# Substitutions in a minibinder against a transthyretin-like protein

The binder covers a surface of strands and loops, with a short stretch of helix, on a transthyretin-like family protein from Rhabditida. Phenylalanine, isoleucine and methionine side chains make much of this surface oily, and lysines lie at its margin.

Target, possibly one domain of the full protein: MQLIGLVLLALLACTTAMRQQSIAVKGKLMCGLKPANNVRIKLWEEDTGPDPDDLLDSGYTDANGEFLLKGDTRELTNIDPFFKAYHDCDDGIKPGKRKIKFGIPYSYVTAGKDPKKVFDIGIMNLETVFKKEERELIVSKKRRSAHKPHYHHHDQELFEEIEDMLLD

Starting binder, 71 residues: GVEYERGPNELVIFKAKRVSQKKIMELYDLLDDIDPFINPINIGGRTGIMIFSTKEITDEDVKKVVDKLKQ

The predicted pose of the binder on its target:
């Protein structure tokens, strides 16, 4: 009885120290007057502490340049969510991709697995040079499987991840 | 006047003319202490900019931006 109680208290302490946190971001990317379709986009959690950075979701803009990314993770501290996009709008024949990155305000983070707010960046024209813009020579095409079923780690997904890396 | 909408971490400013890249870089300098992201927008044929940050956009920050865009 007392040993079982100590184990249950320890398990409770562990679960209450780790907090489920979720985030969602949406918007529309343009290249001038045309939708910026098929733009590689990623939603990350970056940590300045001992925890590694996490990919929360990834994808591509659709035919209208629109996207919605959402993901969740369990972390001891408040997550620092970031949006990244890799594109070649107004880039000529330069190697690699233009990269934009910005943080998402913590007020859009939801306690729990399901975001209650969506950070809407509106319509963004990628022709603009952004102050924090970088250039990325190799862009991973992998899709994080956080939104997939419990049995999602089959050979097919690994193959797609390797193929994504090679197609950049 | 300059028409705008705001939230704690967002500021959307509408203008008749597109805000130049030079002006946008000047806004980055004005707001360096909040580490903003500044995005040109076009919604329903209206042009402008959206400014957002993980840090609070204060009334003083809004005034700086509005005054700069009147120049």
């Amino acid at each position: 009885m007392q040993l079982i109680g100590l184990v249950l208290l320890a398990l409770l302490a562990c679960t209450t120290a780790m907090r489920q946190q979720s985030i969602a971001v949406k918007g529309k990317l343009m290249c001038g007057l045309k939708p910026a379709n098929n733009v590689r986009i990623k939603l990350w959690e970056e940590d300045t502490g001992p925890d590694p950075d996490d990919l929360l979701d990834s994808g591509y803009t659709d035919a209208n340049g629109e996207f919605l990314l959402k993901g969740d993770t369990r972390e001891l501290t408040n997550i620092d969510p970031f949006f990244k996009a890799y594109h070649d709008c107004d880039d000529g024949i330069k190697p690699g991709k233009r990269k934009i990155k910005f943080g998402i305000p913590y007020s859009y983070v939801t306690a729990g697995k399901d975001p209650k707010k969506v950070f809407d960046i509106g319509i963004m024209n990628l022709e603009t040079v952004f102050k924090k813009e970088e250039r990325e020579l190799i862009v991973s095409k992998k899709r994080r499987s956080a939104h997939k079923p419990h049995y999602h780690h089959h050979d097919q997904e690994l193959f797609e991840e390797i193929e994504d890396m090679l197609l950049d | 006047g300059v028409e705008y909408e705001r939230g704690p971490n967002e500021l959307v400013i509408f203008k008749a003319k597109r805000v130049s890249q030079k002006k946008i870089m000047e806004l980055y300098d004005l707001l360096d202490d909040i580490d903003p992201f500044i995005n040109p927008i076009n919604i329903g044929g209206r042009t402008g900019i959206m400014i957002f940050s993980t840090k609070e956009i204060t009334d003083e920050d809004v005034k700086k931006v509005v005054d700069k865009l009147k120049q």

Every structure and every effect on binding described here is computed by a model, and none is measured. Substitutions always refer to the binder, and each trial is built on and compared with the running best, initially the starting design.

## Trial 1

What does Met25Glu + Tyr28Gln + Phe52Tyr + Ser53Tyr do?

Prediction: The variant ranks worse, and the model cannot place it confidently. In the starting binder, Met25 and Tyr28 of the helix lie against target Lys131, strand residue Phe52 rests on target Phe102 and Phe119, and loop residue Ser53 grazes target Pro105. Polar replacements may cover these greasy surfaces less well, though no single substitution can be blamed.

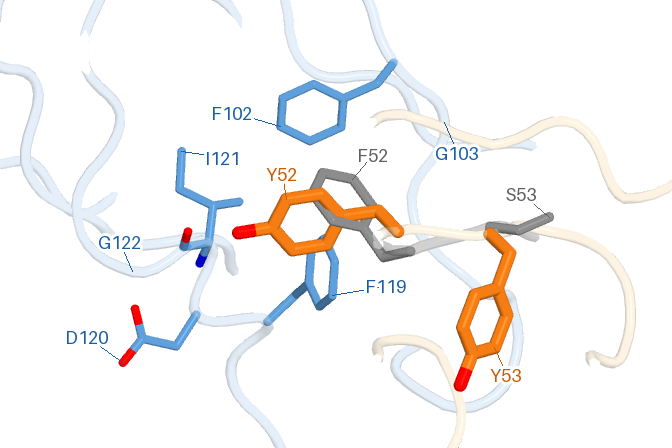
Phe52Tyr + Ser53Tyr laid onto the earlier pose near target Phe102 and Phe119, with old side chains gray, new ones orange and target residues blue. Only one of the repeated predictions is pictured each time, with dashes for its possible hydrogen bonds; the text counts only contacts that most of the models share.

## Trial 2

How does Phe37Tyr + Pro40Asn fare?

Prediction: It comes out behind, with no reliable pose. Both positions lie in the binder's third strand, where Phe37 nestles against target Phe102, Met124 and Phe130, and Pro40 touches target Thr128. A hydroxyl could be costly in that oily cluster, and losing proline could loosen the backbone.

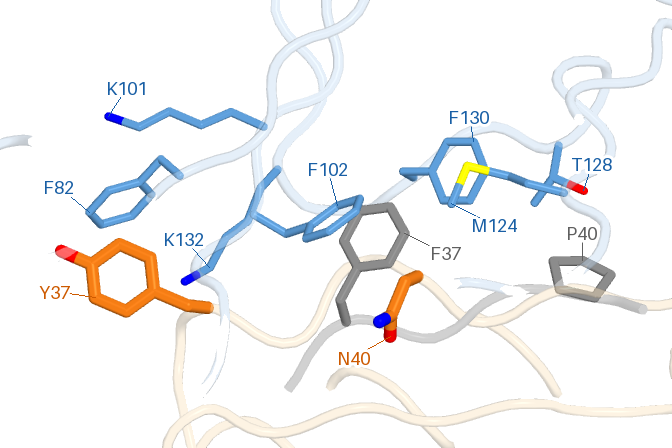
Phe37Tyr + Pro40Asn laid onto the earlier pose near target Phe102, Met124, Thr128 and Phe130.

## Trial 3

What follows from Tyr28Leu + Asp35Arg?

Prediction: The modelled interaction gets weaker, and the placement becomes uncertain. The binder gives up the ring that leans on target Lys131 and the loop aspartate that forms a salt bridge with target Lys132. Arginine puts positive charge beside these lysines, so repulsion is one plausible cause.

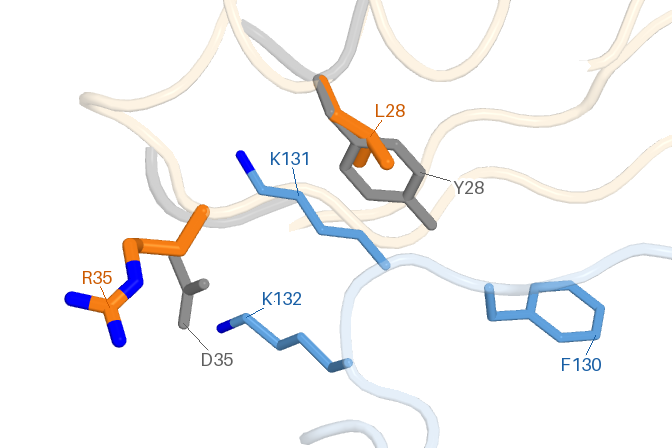
Tyr28Leu + Asp35Arg laid onto the earlier pose near target Phe130, Lys131 and Lys132.

## Trial 4

Where does Glu10Asp + Phe37Met + Asn39Asp rank?

Prediction: It ranks worse and finds no convincing pose. Binder Glu10, in the second strand, hydrogen-bonds to target Tyr108, which a shorter aspartate may not reach. Binder Asn39, in the third strand, touches target Met124 and hydrogen-bonds to the backbone of target Ile123, and aspartate lacks its amide donor. Methionine also removes the ring at 37, leaving several possible causes.

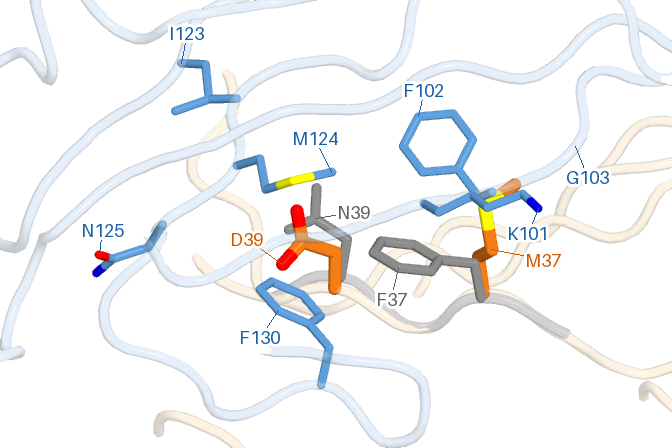
Phe37Met + Asn39Asp laid onto the earlier pose near target Phe102, Ile123, Met124 and Phe130.

## Trial 5

What is the effect of Asn9Val + Ser53Pro?

Prediction: The pair is predicted to be damaging, and the pose is left in doubt. Both binder residues sit in loops by target Pro105, Asn9 against it and Ser53 just brushing it. Branched valine and rigid proline restrict the backbone and might distort these loops.

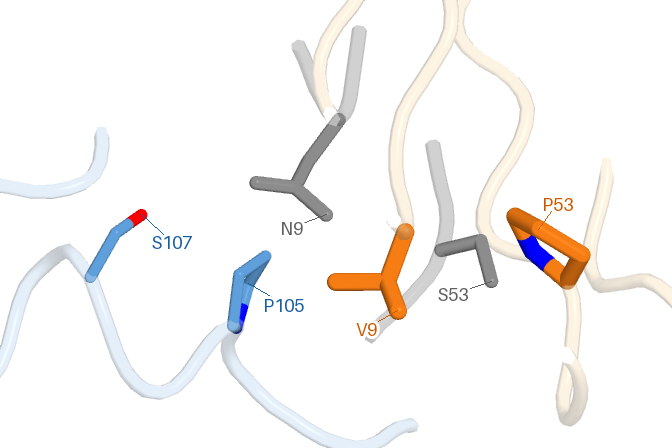
Asn9Val + Ser53Pro near target Pro105 and Ser107.

## Trial 6

How does Phe37Leu + Ile38Val + Asn42Asp compare?

Prediction: It is predicted to be tolerated, ranking about level, and is not carried forward. Leu37 keeps target Phe102 and Phe130 but loses Met124. Along the same strand, Val38 and Asp42 only skim target Phe130 and Ile123, as their predecessors did.

Elsewhere, binder Met25 shifts from target Lys131 to Val129, binder Asp32 gains a salt bridge to Lys131, and binder Thr54 meets target Ile104. A ring at 37 thus appears dispensable in this setting, though these gains may mask a cost.

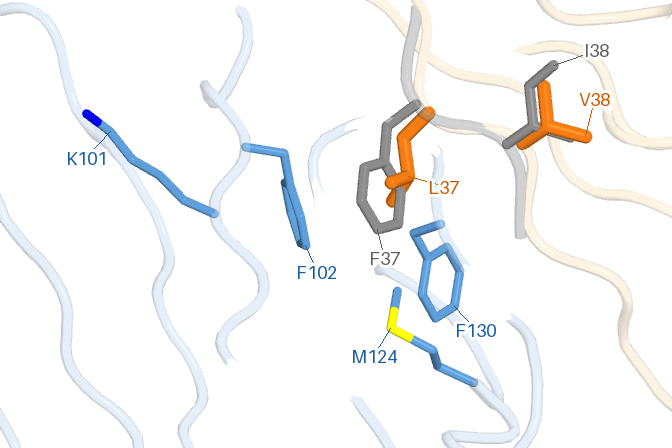
Phe37Leu + Ile38Val near target Phe102, Met124 and Phe130.

## Trial 7

What happens with Ile41Leu alone?

Prediction: The modelled interaction gets stronger, and this becomes the running best. In the binder's third strand, Ile41 hardly reaches target Ile123, whereas Leu41 settles against target Ile123, Met124 and Asn125. The two side chains are isomers, so the gain probably comes from shape, with leucine branching farther from the backbone.

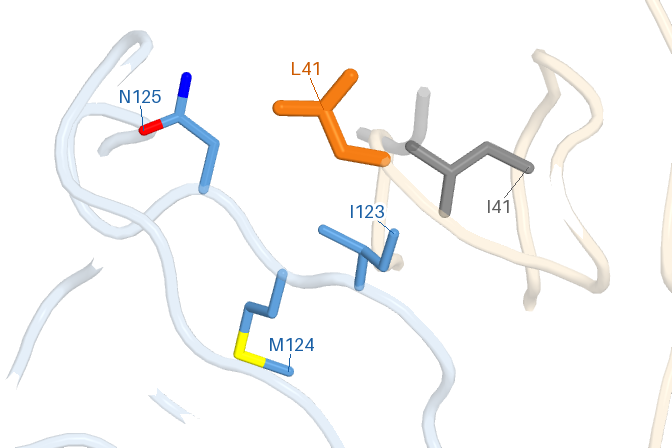
Ile41Leu beside target Ile123, Met124 and Asn125.

## Trial 8

What does Lys15Thr + Leu27Ile + Asp35Glu + Asn42Asp bring?

Prediction: It comes out ahead, and all four substitutions are kept. Binder position 35 trades its packing and salt bridge with target Lys132 for a backbone hydrogen bond to that residue. Position 42 moves its light touch from target Gly122 and Ile123 to Asn125, while loop position 15 and helix position 27 have no lasting target contact. Binder Leu41 loses target Ile123.

These contacts offer no clear explanation, although added negative charge might suit the target's lysines.

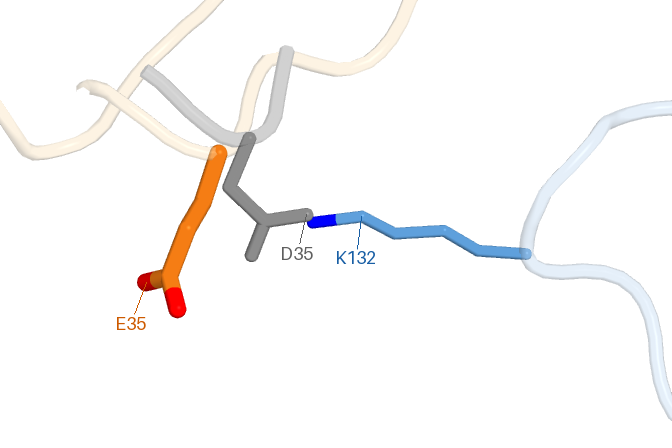
Asp35Glu beside target Lys132.

## Trial 9

How does the model judge Glu10Met + Gln21Phe + Asn39Asp?

Prediction: It falls far behind, without a dependable pose. In the running best, Glu10 hydrogen-bonds to target Tyr108 and lies against it and Phe119. Helix residue Gln21 bonds to the backbone of target Val129, and Asn39 to that of target Ile123. Methionine and phenylalanine are poor substitutes for polar groups, and aspartate cannot donate as an amide does, so lost hydrogen bonds are a likely cause.

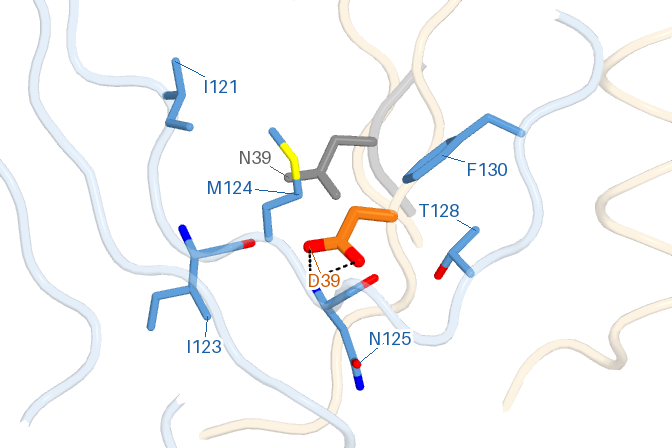
Asn39Asp near target Ile121, Ile123, Met124 and Asn125.

## Trial 10

What comes of Arg18Lys + Ile27Leu + Glu35Asp + Leu41Ile?

Prediction: The variant ranks worse. Binder Asp35 regains its salt bridge to target Lys132 in place of the backbone bond, while binder Met50 loses its hold on target Ile121. Positions 18, 27 and 41 make no persistent target contact before or after. Three of the substitutions undo earlier ones, including the favorable Ile41Leu, and the restored salt bridge is evidently not enough to compensate.

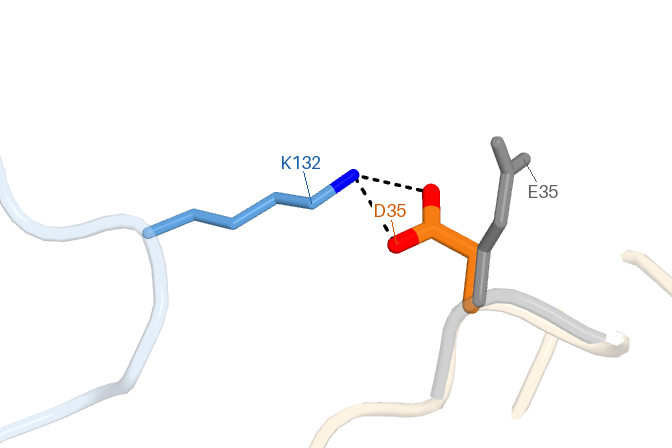
Glu35Asp beside target Lys132.

## Trial 11

What does Ile38Glu do by itself?

Prediction: The modelled interaction gets much weaker, and no trustworthy pose emerges. Binder Ile38 only grazes target Phe130, so its contacts do not explain the loss. It may instead support the binder's own fold, holding the third strand in place. That would fit valine being tolerated here while a charge is not.

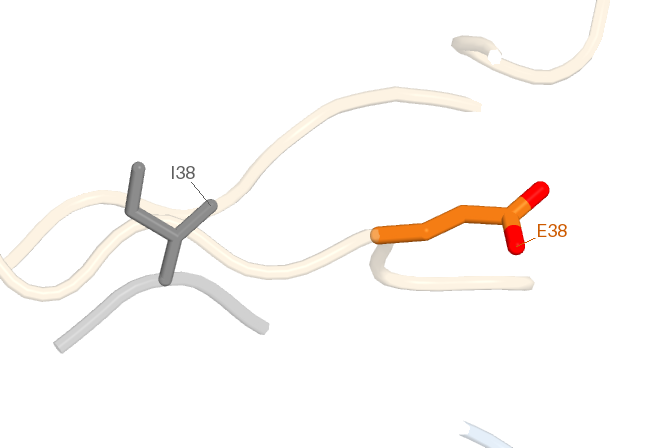
Ile38Glu laid onto the earlier pose, with no target residue close enough to draw.

## Trial 12

Where does Glu10Val + Tyr28Trp + Phe52Tyr + Ser53Ala land?

Prediction: It ranks far worse and cannot be positioned with confidence. Valine cannot make Glu10's hydrogen bond to target Tyr108, tryptophan adds bulk beside target Lys131, and Ala53 alters a faint contact with target Pro105. Tyr52 again brings a hydroxyl toward target Phe102 and Phe119. That substitution also appears in trial 1, but both times with three others, so its role is unproven.

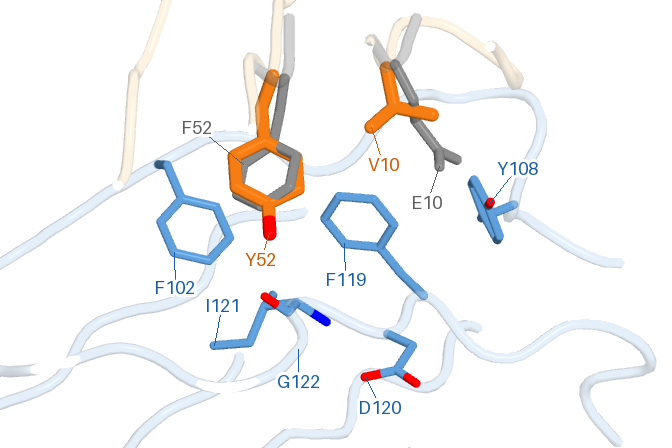
Glu10Val + Phe52Tyr laid onto the earlier pose near target Phe102, Tyr108 and Phe119.

## Trial 13

What is the result of Pro8Asp + Asp33Glu + Gly45Asp?

Prediction: The set is predicted to be advantageous and becomes the running best. Binder positions 8 and 45 are in loops and 33 is in the helix. None touches the target steadily before or after, so contacts leave the gain unexplained. Loop shape or overall charge could contribute.

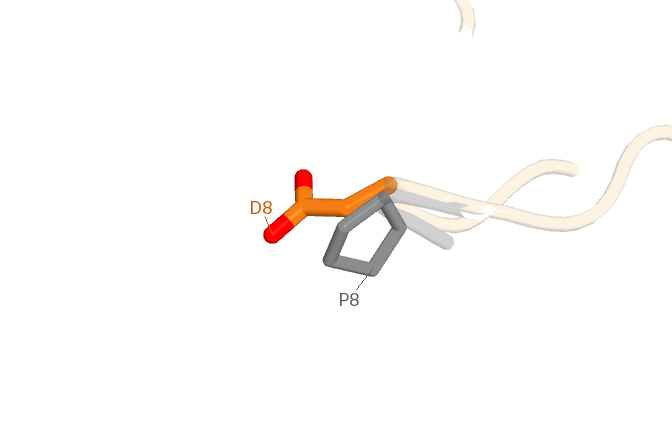
Pro8Asp, with no target residue close enough to draw.

## Trial 14

How does Glu5Lys + Leu11Met + Gly48Lys perform?

Prediction: It ranks better and is carried forward. These three strand positions have no consistent target contact in either design. Binder Leu41 regains target Ile123, while binder Glu10 loses target Phe119 and binder Ile43 loses target Met30 and Ile123. The effect is presumably indirect. Since this set adds positive charge, a simple preference for a more acidic binder does not hold.

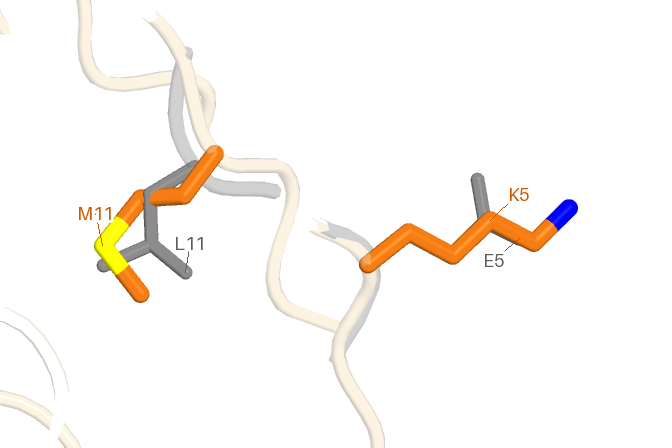
Glu5Lys + Leu11Met, with no target residue close enough to draw.

## Trial 15

What happens with Met25Ala + Phe37Ile + Asn39Asp?

Prediction: It proves severely damaging in the model, which settles on no credible pose. Binder Met25 only brushes target Val129 and Lys131, but Phe37 by now contacts target Ile100, Phe102, Met124 and Phe130. Isoleucine may fit there less well than leucine does. Asn39Asp, which threatens the bond to the backbone of target Ile123, recurs from the losing trials 4 and 9, making it a suspect, though it is never tested alone.

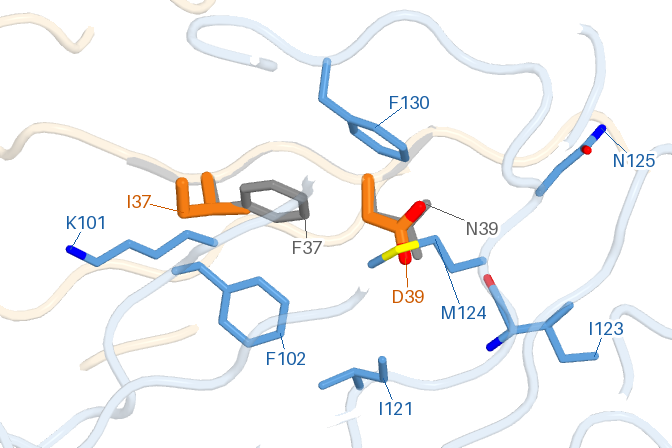
Phe37Ile + Asn39Asp laid onto the earlier pose near target Phe102, Ile123, Met124 and Phe130.

## Trial 16

What does Ile38Leu + Phe52Trp do?

Prediction: The pair comes out ahead and is kept. Binder Trp52 retains target Phe102 and Phe119 and also reaches Ile121, while Leu38 stays hydrophobic and just skims target Phe130. Binder Met25 now rests on target Lys131, and Asn39 adds a hydrogen bond to the backbone of target Ile121.

The broader ring plausibly covers more oily surface, though the two substitutions are not separated. If tyrosine is a problem at 52, its hydroxyl is a likelier reason than its size.

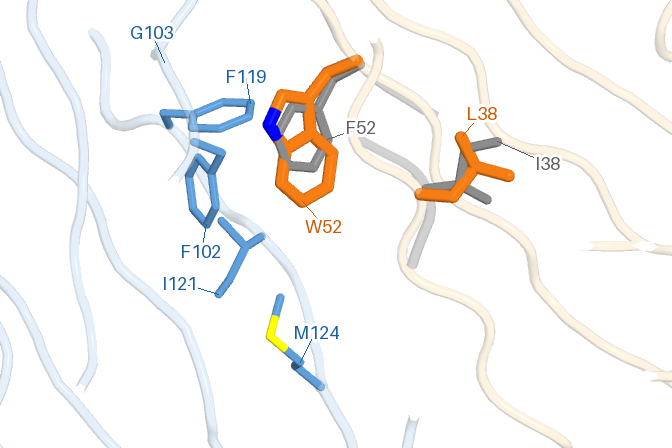
Ile38Leu + Phe52Trp near target Phe102, Phe119 and Ile121.

## What this target wants from a binder

The overall best design, from trial 16, ranks far better than the start and has a confidently predicted interface. It carries the substitutions of trials 7, 8, 13, 14 and 16.

Final binder: GVEYKRGDNEMVIFTAKRVSQKKIMEIYDLLDEIEPFLNPLDIGDRTKIMIWSTKEITDEDVKKVVDKLKQ

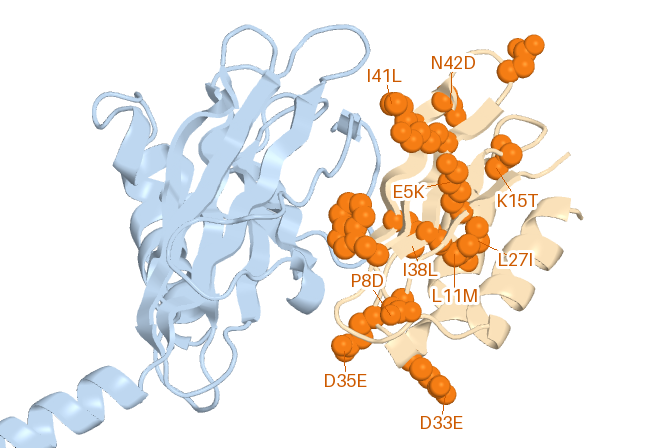
The final complex, with the target pale blue, the binder pale orange and side chains that differ from the start as orange spheres.

The predictions favor hydrophobic side chains on the binder's third and fourth strands. Phe37 fills the cluster around target Phe102, Met124 and Phe130, with leucine a possible alternative. Trp52 covers target Phe102, Phe119 and Ile121, helped by Met50. Leucine is preferred to isoleucine at 41, beside target Ile123, and position 38 should stay aliphatic despite its slight contact.

They also favor keeping the binder's hydrogen-bonding groups: Glu10 for target Tyr108, Gln21 for the backbone of target Val129, and Asn39 for the backbone of target Ile121 and Ile123. Binder Met25, Tyr28 and Asp29 meet target Lys131 with packing and a salt bridge, while Asn9, Pro40 and Thr54 touch target Pro105, Thr128 and Gly103 respectively.

The clearest thing to avoid is glutamate at binder position 38. Aspartate at 39, tyrosine at 37 or 52, arginine at 35, and replacements of Glu10 or Tyr28 appear only in lower-ranked variants, but always alongside other substitutions, so those warnings are less certain.